Interviewer: The target is a bacterial OmpR/PhoB-type domain-containing protein.

Target sequence: MQGETVFRSGSLEVNFPSHVVKVNGCEIHLTATEYAILKLLIKHVGKVVTQRQILKEVWGPNAVEQTQYLRVYLGQLRKKIEPSDSPQKLIITEPRVGYRLLMVEP

Starting binder sequence: SLEEMKAKAEKLLERLAKLIRESNKSASKYEEIVAKEIMKLEEEFAHSVDPDAIHREAKALAHKLFEVIKEKRNQ

Predicted starting complex, target first:
């Protein structure tokens, strides 16, 4: 049962009913696809989600080989939720394996 | 509107498919170009089209372009 309406990790806050994403209390804009990726990482917070699983879940089974495509999206997502004036690392790249969202206390 | 987004997605498909077929770059480079262009399309309609609809259209466009990239590599 997931009654959680807001996810928090460090400076990141995600309100699922409203689709509002905040970093350090300031609303930021994610594209619909970036939001879908973030939501999947939140579902598995603390665990590595493989490139293949992200591609399959977000773009479908025929996309699982498009790892450079995913890398571009992850790069943009990371820039938006880990800006230079908020140096907290949230998304860890596990080279050639996938990505992991950290659970960081405020 | 969603109709406007679909029309622009079709034009983007035509333009990128032509670029892929007529140039000689790696699949990785084409994936990078496609990702950046689709993100621009998503951003353009973010305030006028439902987020789920944007994601569906961006995904459909990406799938079509992935097929073009695959066809190119098989040549």
């Amino acid at each position: 049962m997931q009654g959680e309406t807001v996810f928090r990790s460090g400076s990141l806050e995600v309100n699922f009913p409203s689709h509002v994403v905040k970093v350090n209390g300031c609303e930021i804009h994610l594209t619909a696809t970036e939001y879908a990726i973030l939501k999947l990482l939140i579902k598995h917070v603390g665990k590595v989600v493989t490139q293949r699983q992200i591609l399959k879940e977000v773009w479908g089974p025929n996309a699982v080989e498009q790892t450079q495509y995913l890398r571009v999206y992850l790069g943009q997502l990371r820039k938006k939720i880990e800006p230079s004036d908020s140096p907290q690392k949230l998304i860890i790249t596990e080279p050639r394996v996938g990505y992991r969202l950290l659970m960081v206390e405020p | 509107s969603l109709e406007e987004m679909k029309a622009k997605a079709e034009k983007l498909l035509e333009r990128l498919a032509k670029l892929i077929r007529e140039s000689n770059k790696s699949a990785s480079k084409y994936e990078e170009i496609v990702a950046k262009e689709i993100m621009k399309l998503e951003e353009e309609f973010a305030h006028s089209v439902d987020p789920d609809a944007i994601h569906r259209e961006a995904k459909a466009l990406a799938h079509k372009l992935f097929e073009v990239i695959k066809e190119k590599r098989n040549q």

Designer: All structures and binding effects here are computed predictions, not laboratory measurements.

Interviewer: Does E31Q impair binding to the target?

Designer: No, it improves predicted binding. In the binder's second helix, Glu31 already hydrogen-bonds to the backbone of target Gln68 and Tyr69. Gln31 keeps those bonds and adds others to Gln66 and the Thr67 backbone, probably because an amide can donate hydrogen bonds as well as accept them. This candidate becomes the incumbent.

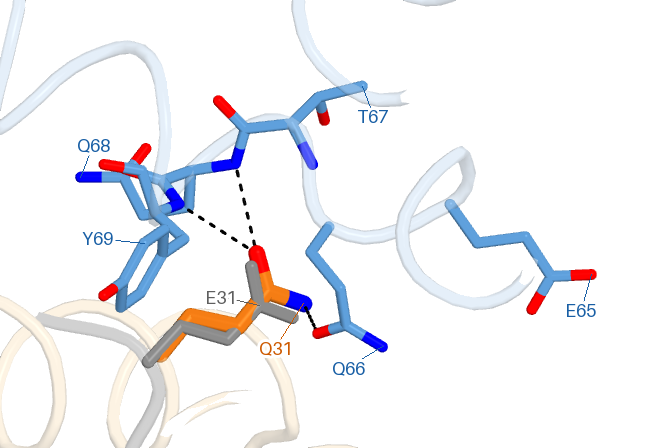
E31Q beside target Gln66 through Tyr69, with the old side chain gray, the new one orange and target residues blue. Dashes in these pictures mark polar contacts in a single prediction; the text counts only contacts that most of the models share.

Interviewer: Is the E43W variant worth pursuing?

Designer: No, it is predicted to bind worse. The binder's Glu43, in the second helix, touches target Thr31 and forms a salt bridge with Lys80. Tryptophan trades both for contact with His29, apparently a poor exchange for the charge pair. Glu43 stays.

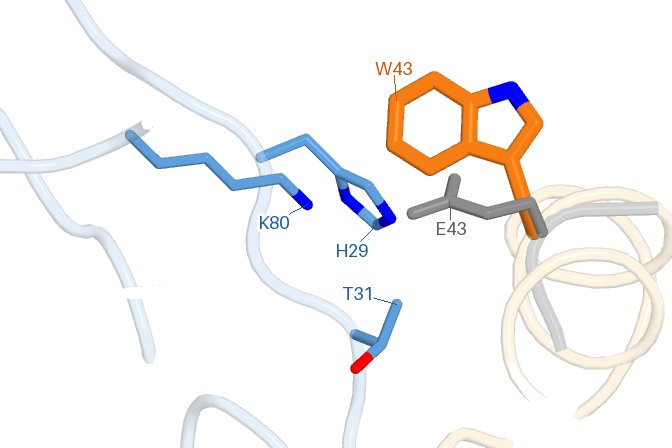
E43W with target His29, Thr31 and Lys80.

Interviewer: What would you expect S28A with E67Q to do to binding strength?

Designer: Probably nothing. Alanine at binder position 28 rests against target Gln68 as serine does. In the third helix, Gln67 loses the hydrogen bond that Glu67 makes to target Asn62, with no evident net cost. Neither mutation is kept.

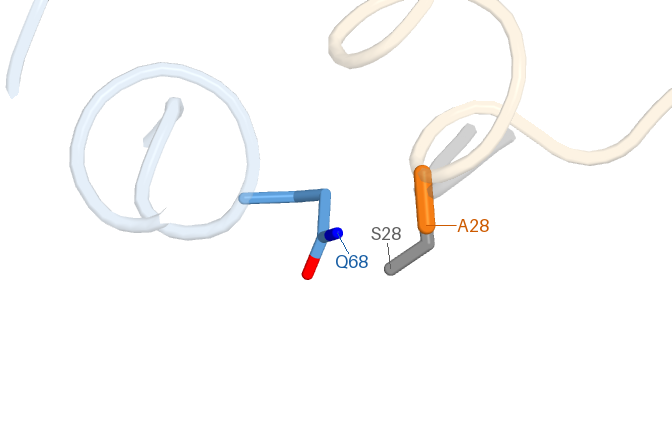
S28A with target Gln68.

Interviewer: Is the binder improved by A35F plus K70N?

Designer: It appears not; predicted binding worsens greatly. Phe35 meets the same target residues as Ala35, namely Tyr69, Val72 and Tyr73, while the binder's Glu32 loses Val72. Asn70 swaps lysine's hydrogen bond to the target's Asn62 backbone for one to Gln66. The ring may crowd a snug site, but either mutation could be responsible.

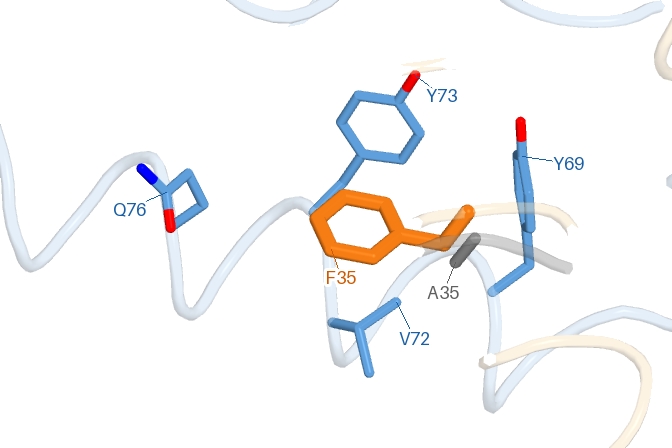
A35F with target Tyr69, Val72, Tyr73 and Gln76.

Interviewer: Does Q31E with M39A weaken or strengthen binding?

Designer: It weakens predicted binding sharply. Back as glutamate, binder residue 31 loses its hydrogen bonds to the target's Gln66 through Tyr69. Shortening Met39 to alanine keeps target Tyr73 but gives up Gln76. The reversal probably hurts, given the earlier comparison, though alanine's share is unknown. The incumbent stands.

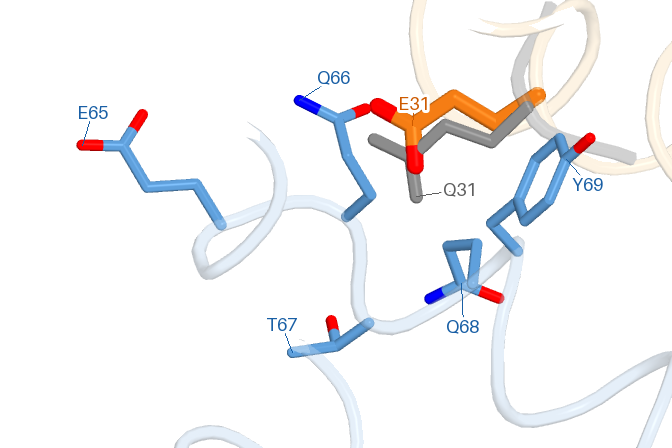
Q31E with target Glu65 through Tyr69.

Interviewer: Is the M39I variant worse at binding than the incumbent?

Designer: No, it is predicted to be better, and it becomes the incumbent. Met39, in the second helix, reaches target Tyr73 and Gln76, whereas isoleucine touches only Tyr73. The contacts don't explain the gain, although a stiffer, branched side chain might settle against the ring more readily.

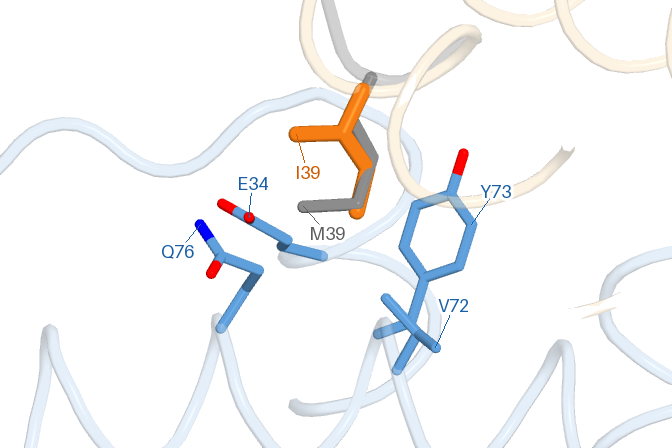
M39I with target Val72, Tyr73 and Gln76.

Interviewer: Does R73A impair binding?

Designer: No, predicted binding is left intact. Arg73, near the end of the binder's third helix, only grazes target Glu65, so alanine has little to lose. The incumbent keeps arginine.

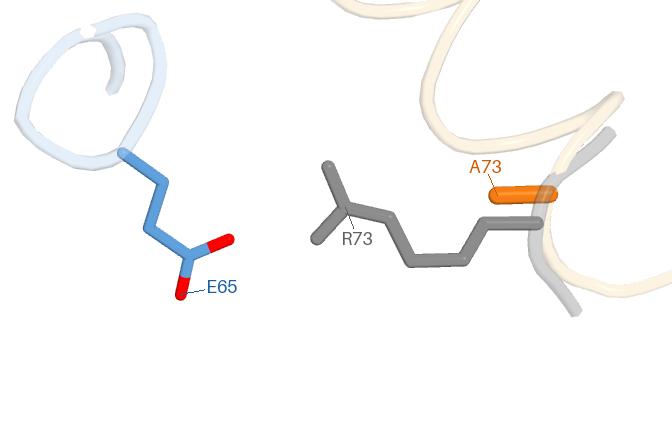
R73A with target Glu65.

Interviewer: Is P51I worth pursuing?

Designer: Not for binding, which is predicted to stay about the same. The binder's Pro51, early in the third helix, brushes target Ala32, and isoleucine makes no lasting contact. Elsewhere, binder Ile39 reaches target Gln76 and binder Ala46 reaches His29, without evident benefit.

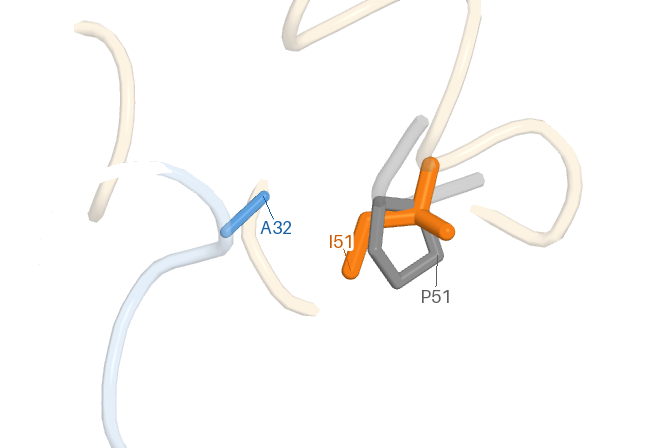
P51I with target Ala32.

Interviewer: What would you expect from E43A together with F66M?

Designer: Probably weaker binding. Ala43 loses the salt bridge to target Lys80 and scarcely reaches Thr31. In the third helix, Met66 preserves phenylalanine's contacts with target Ala63, Gln66 and Tyr69. The missing charge pair would fit the E43W result, but losing the aromatic ring may also matter. Both mutations are dropped.

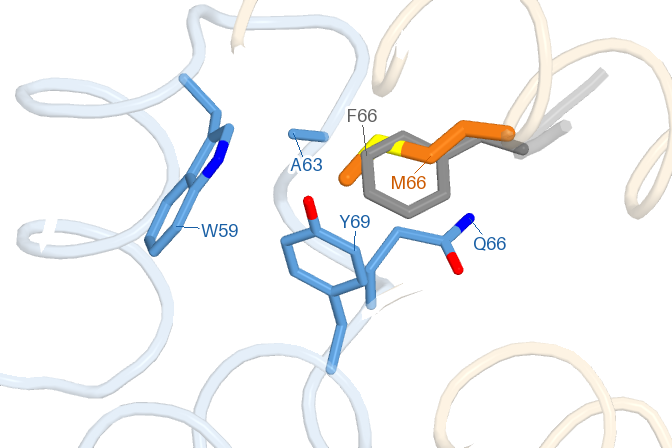
F66M with target Trp59, Ala63, Gln66 and Tyr69.

Interviewer: Is the binder improved by A27P?

Designer: It appears not; predicted binding hardly changes. Neither residue at this second-helix position holds any contact with the target. Proline often disrupts helices, yet seems tolerated here. Alanine stays.

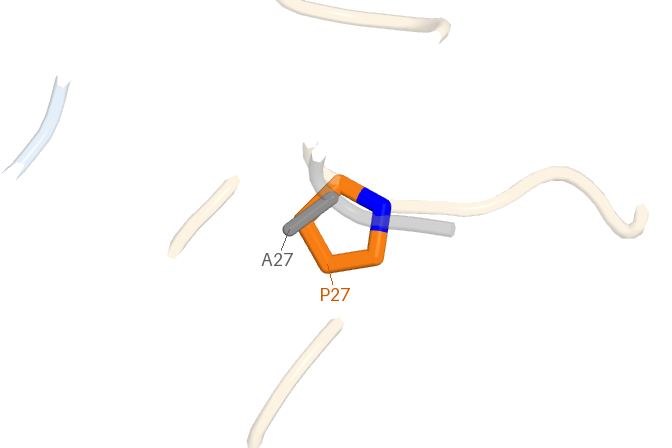
A27P, with no target residue close enough to draw.

Interviewer: Does A35R with E43G weaken or strengthen binding?

Designer: It weakens it greatly in the prediction. Gly43 loses target Thr31 and Lys80. Arg35 occupies alanine's spot against target Tyr69, Val72 and Tyr73, while the binder's Ser28 and Gln31 lose hold of Gln68. Arginine's bulk may displace the helix and glycine may loosen it, but their effects can't be separated.

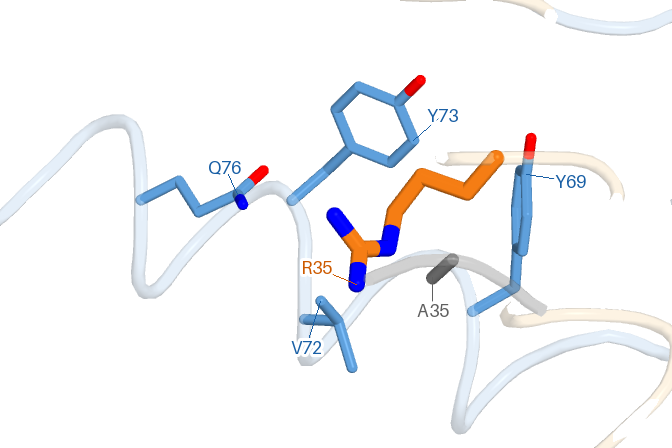
A35R with target Tyr69, Val72, Tyr73 and Gln76.

Interviewer: Is the candidate with H55L and H63N worse than the incumbent?

Designer: No, it is predicted to bind better, and both third-helix mutations carry forward. Leu55 gives up histidine's hydrogen bond to target Thr33 but nestles against Ala32, Thr33 and Ala36, whose methyl groups plausibly suit leucine. Asn63 retains histidine's bond to the target's Trp59 backbone. Binder Glu42 also gains a bond to the Ala32 backbone, and binder Phe66 reaches Trp59. Neither mutation can take sole credit.

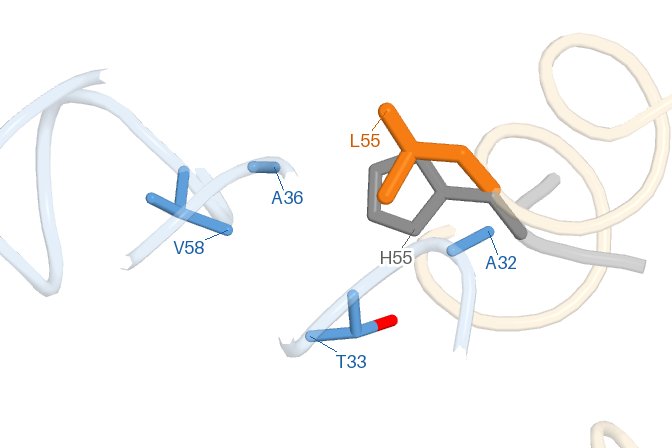
H55L with target Ala32, Thr33, Ala36 and Val58.

Interviewer: Does Q31R with A35M impair binding?

Designer: Yes, predicted binding is severely impaired. The binder has no reliable modelled placement, so the new contacts can't be read. In the incumbent, Gln31 hydrogen-bonds along target Gln66 through Tyr69, and Ala35 sits against Tyr69 and Val72. Longer side chains may not fit at either site.

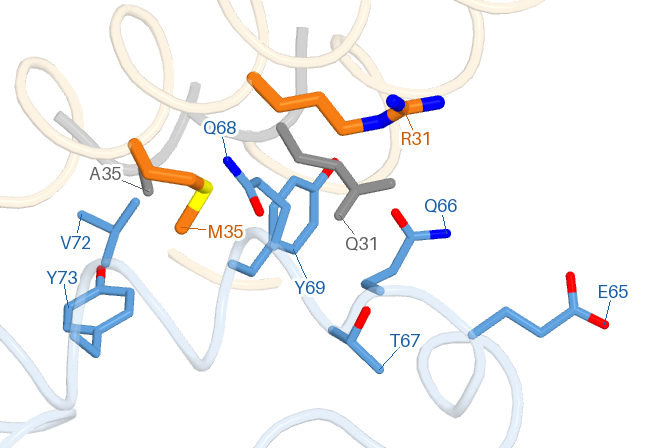
Q31R and A35M with target Glu65 through Tyr69, Val72 and Tyr73.

Interviewer: Is I38Y worth pursuing?

Designer: No, it is expected to bind worse. At this second-helix position, isoleucine and tyrosine alike only skim target Tyr69 and Tyr73. The binder's Phe66 loses target Trp59, so the larger ring may disturb nearby packing. Ile38 stays.

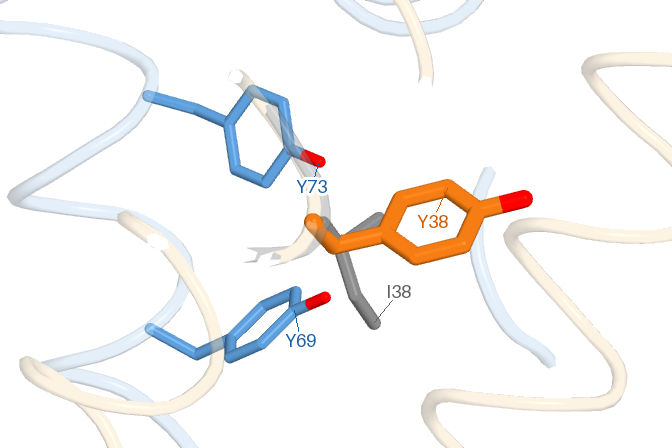
I38Y with target Tyr69 and Tyr73.

Interviewer: What would you expect R73Q to do, if anything?

Designer: Probably nothing. In this incumbent, binder Arg73 forms a salt bridge with target Glu65, which glutamine loses. As with alanine, removing the charge has no clear predicted cost, suggesting this pair contributes little. The incumbent is unchanged.

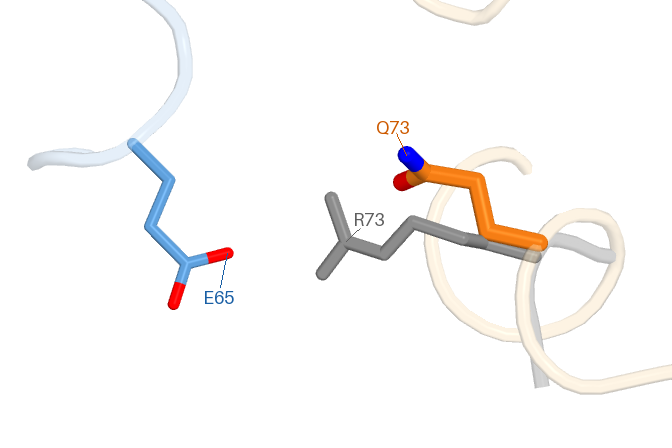
R73Q with target Glu65.

Interviewer: Is the binder improved by E42Q?

Designer: It appears not; predicted binding is far worse. Glu42, in the second helix, hydrogen-bonds to the side chains of target Thr33 and Tyr73 and to the backbone of Ala32 and Thr33. Glutamine keeps only the side-chain bonds. Backbone NH groups at the start of a helix favor a negative charge, which probably explains why a similar shape isn't enough.

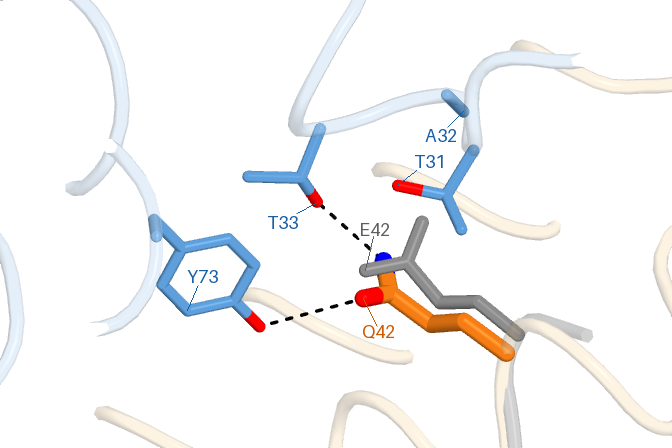
E42Q with target Thr31, Ala32, Thr33 and Tyr73.

Interviewer: Does E42M with L55H weaken or strengthen binding?

Designer: It weakens predicted binding. Met42 touches target Tyr73 but loses all of glutamate's hydrogen bonds. His55 regains its bond to target Thr33 and loses Ala36, while binder Ile54 leaves Ala32. Either mutation may contribute, and the contacts don't show why the drop is milder than with E42Q. Neither is kept.

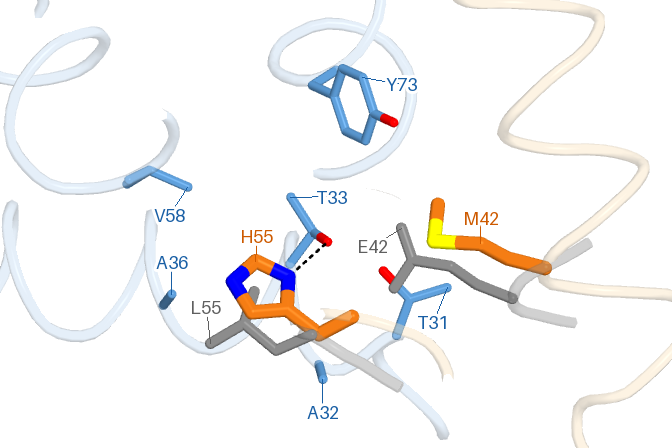
E42M and L55H with target Thr31, Ala32, Thr33, Ala36, Val58 and Tyr73.

Interviewer: Is K59L worse at binding than the incumbent?

Designer: No, it is predicted to be equivalent. Lys59, in the binder's third helix, lies against target Trp59. Leucine does too and adds Val58 without evident gain, perhaps because lysine's hydrocarbon stem already serves. Lysine stays.

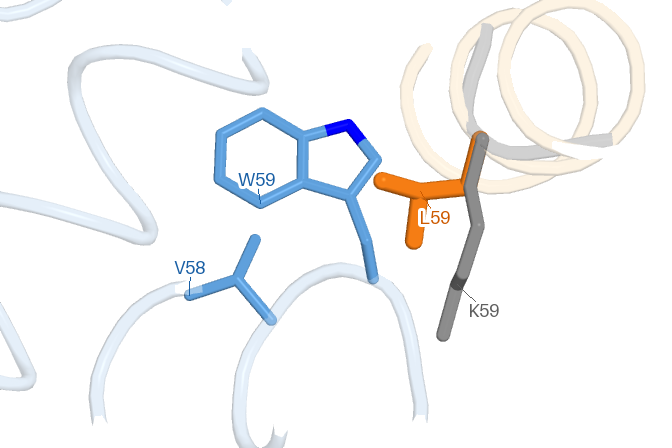
K59L with target Val58 and Trp59.

Interviewer: Which design comes out best, and what does this target want?

Designer: The best carries E31Q, M39I, H55L and H63N. It is predicted to bind far better than the starting binder, with a confidently modelled interface.

Final sequence: SLEEMKAKAEKLLERLAKLIRESNKSASKYQEIVAKEIIKLEEEFAHSVDPDAILREAKALANKLFEVIKEKRNQ

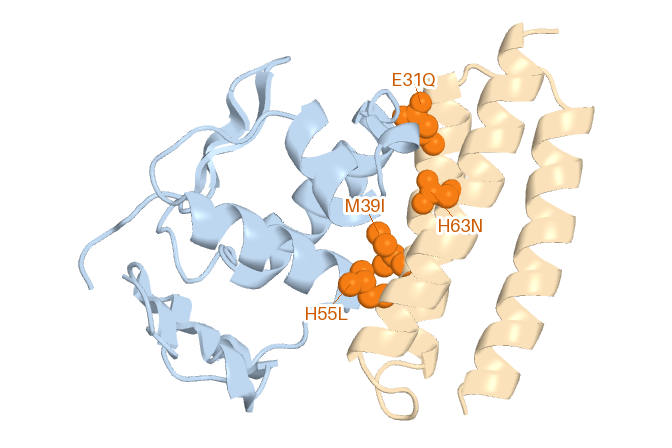
The final complex, with the target pale blue, the binder pale orange and side chains that differ from the start as orange spheres.

Designer: On the binder's second helix, the predictions favor glutamine at 31 to hydrogen-bond along target Gln66 through Tyr69, isoleucine at 39 against Tyr73, glutamate at 42 for the Ala32 and Thr33 backbone, and glutamate at 43 opposite Lys80. Alanine looks safest at 35, though every larger replacement comes with another mutation.

On the third helix, they favor Leu55 and Asn63 as a pair, leucine against target Ala32, Thr33 and Ala36 and asparagine bonding to the Trp59 backbone. Binder Phe66 sits against target Trp59 and Tyr69, though its importance isn't isolated. Binder positions 27, 28, 51, 59, 67 and 73 tolerate the changes tried.

The predictions argue against removing the negative charge at binder position 42 or 43, putting a charge at 31, or adding bulk at 35 or 38.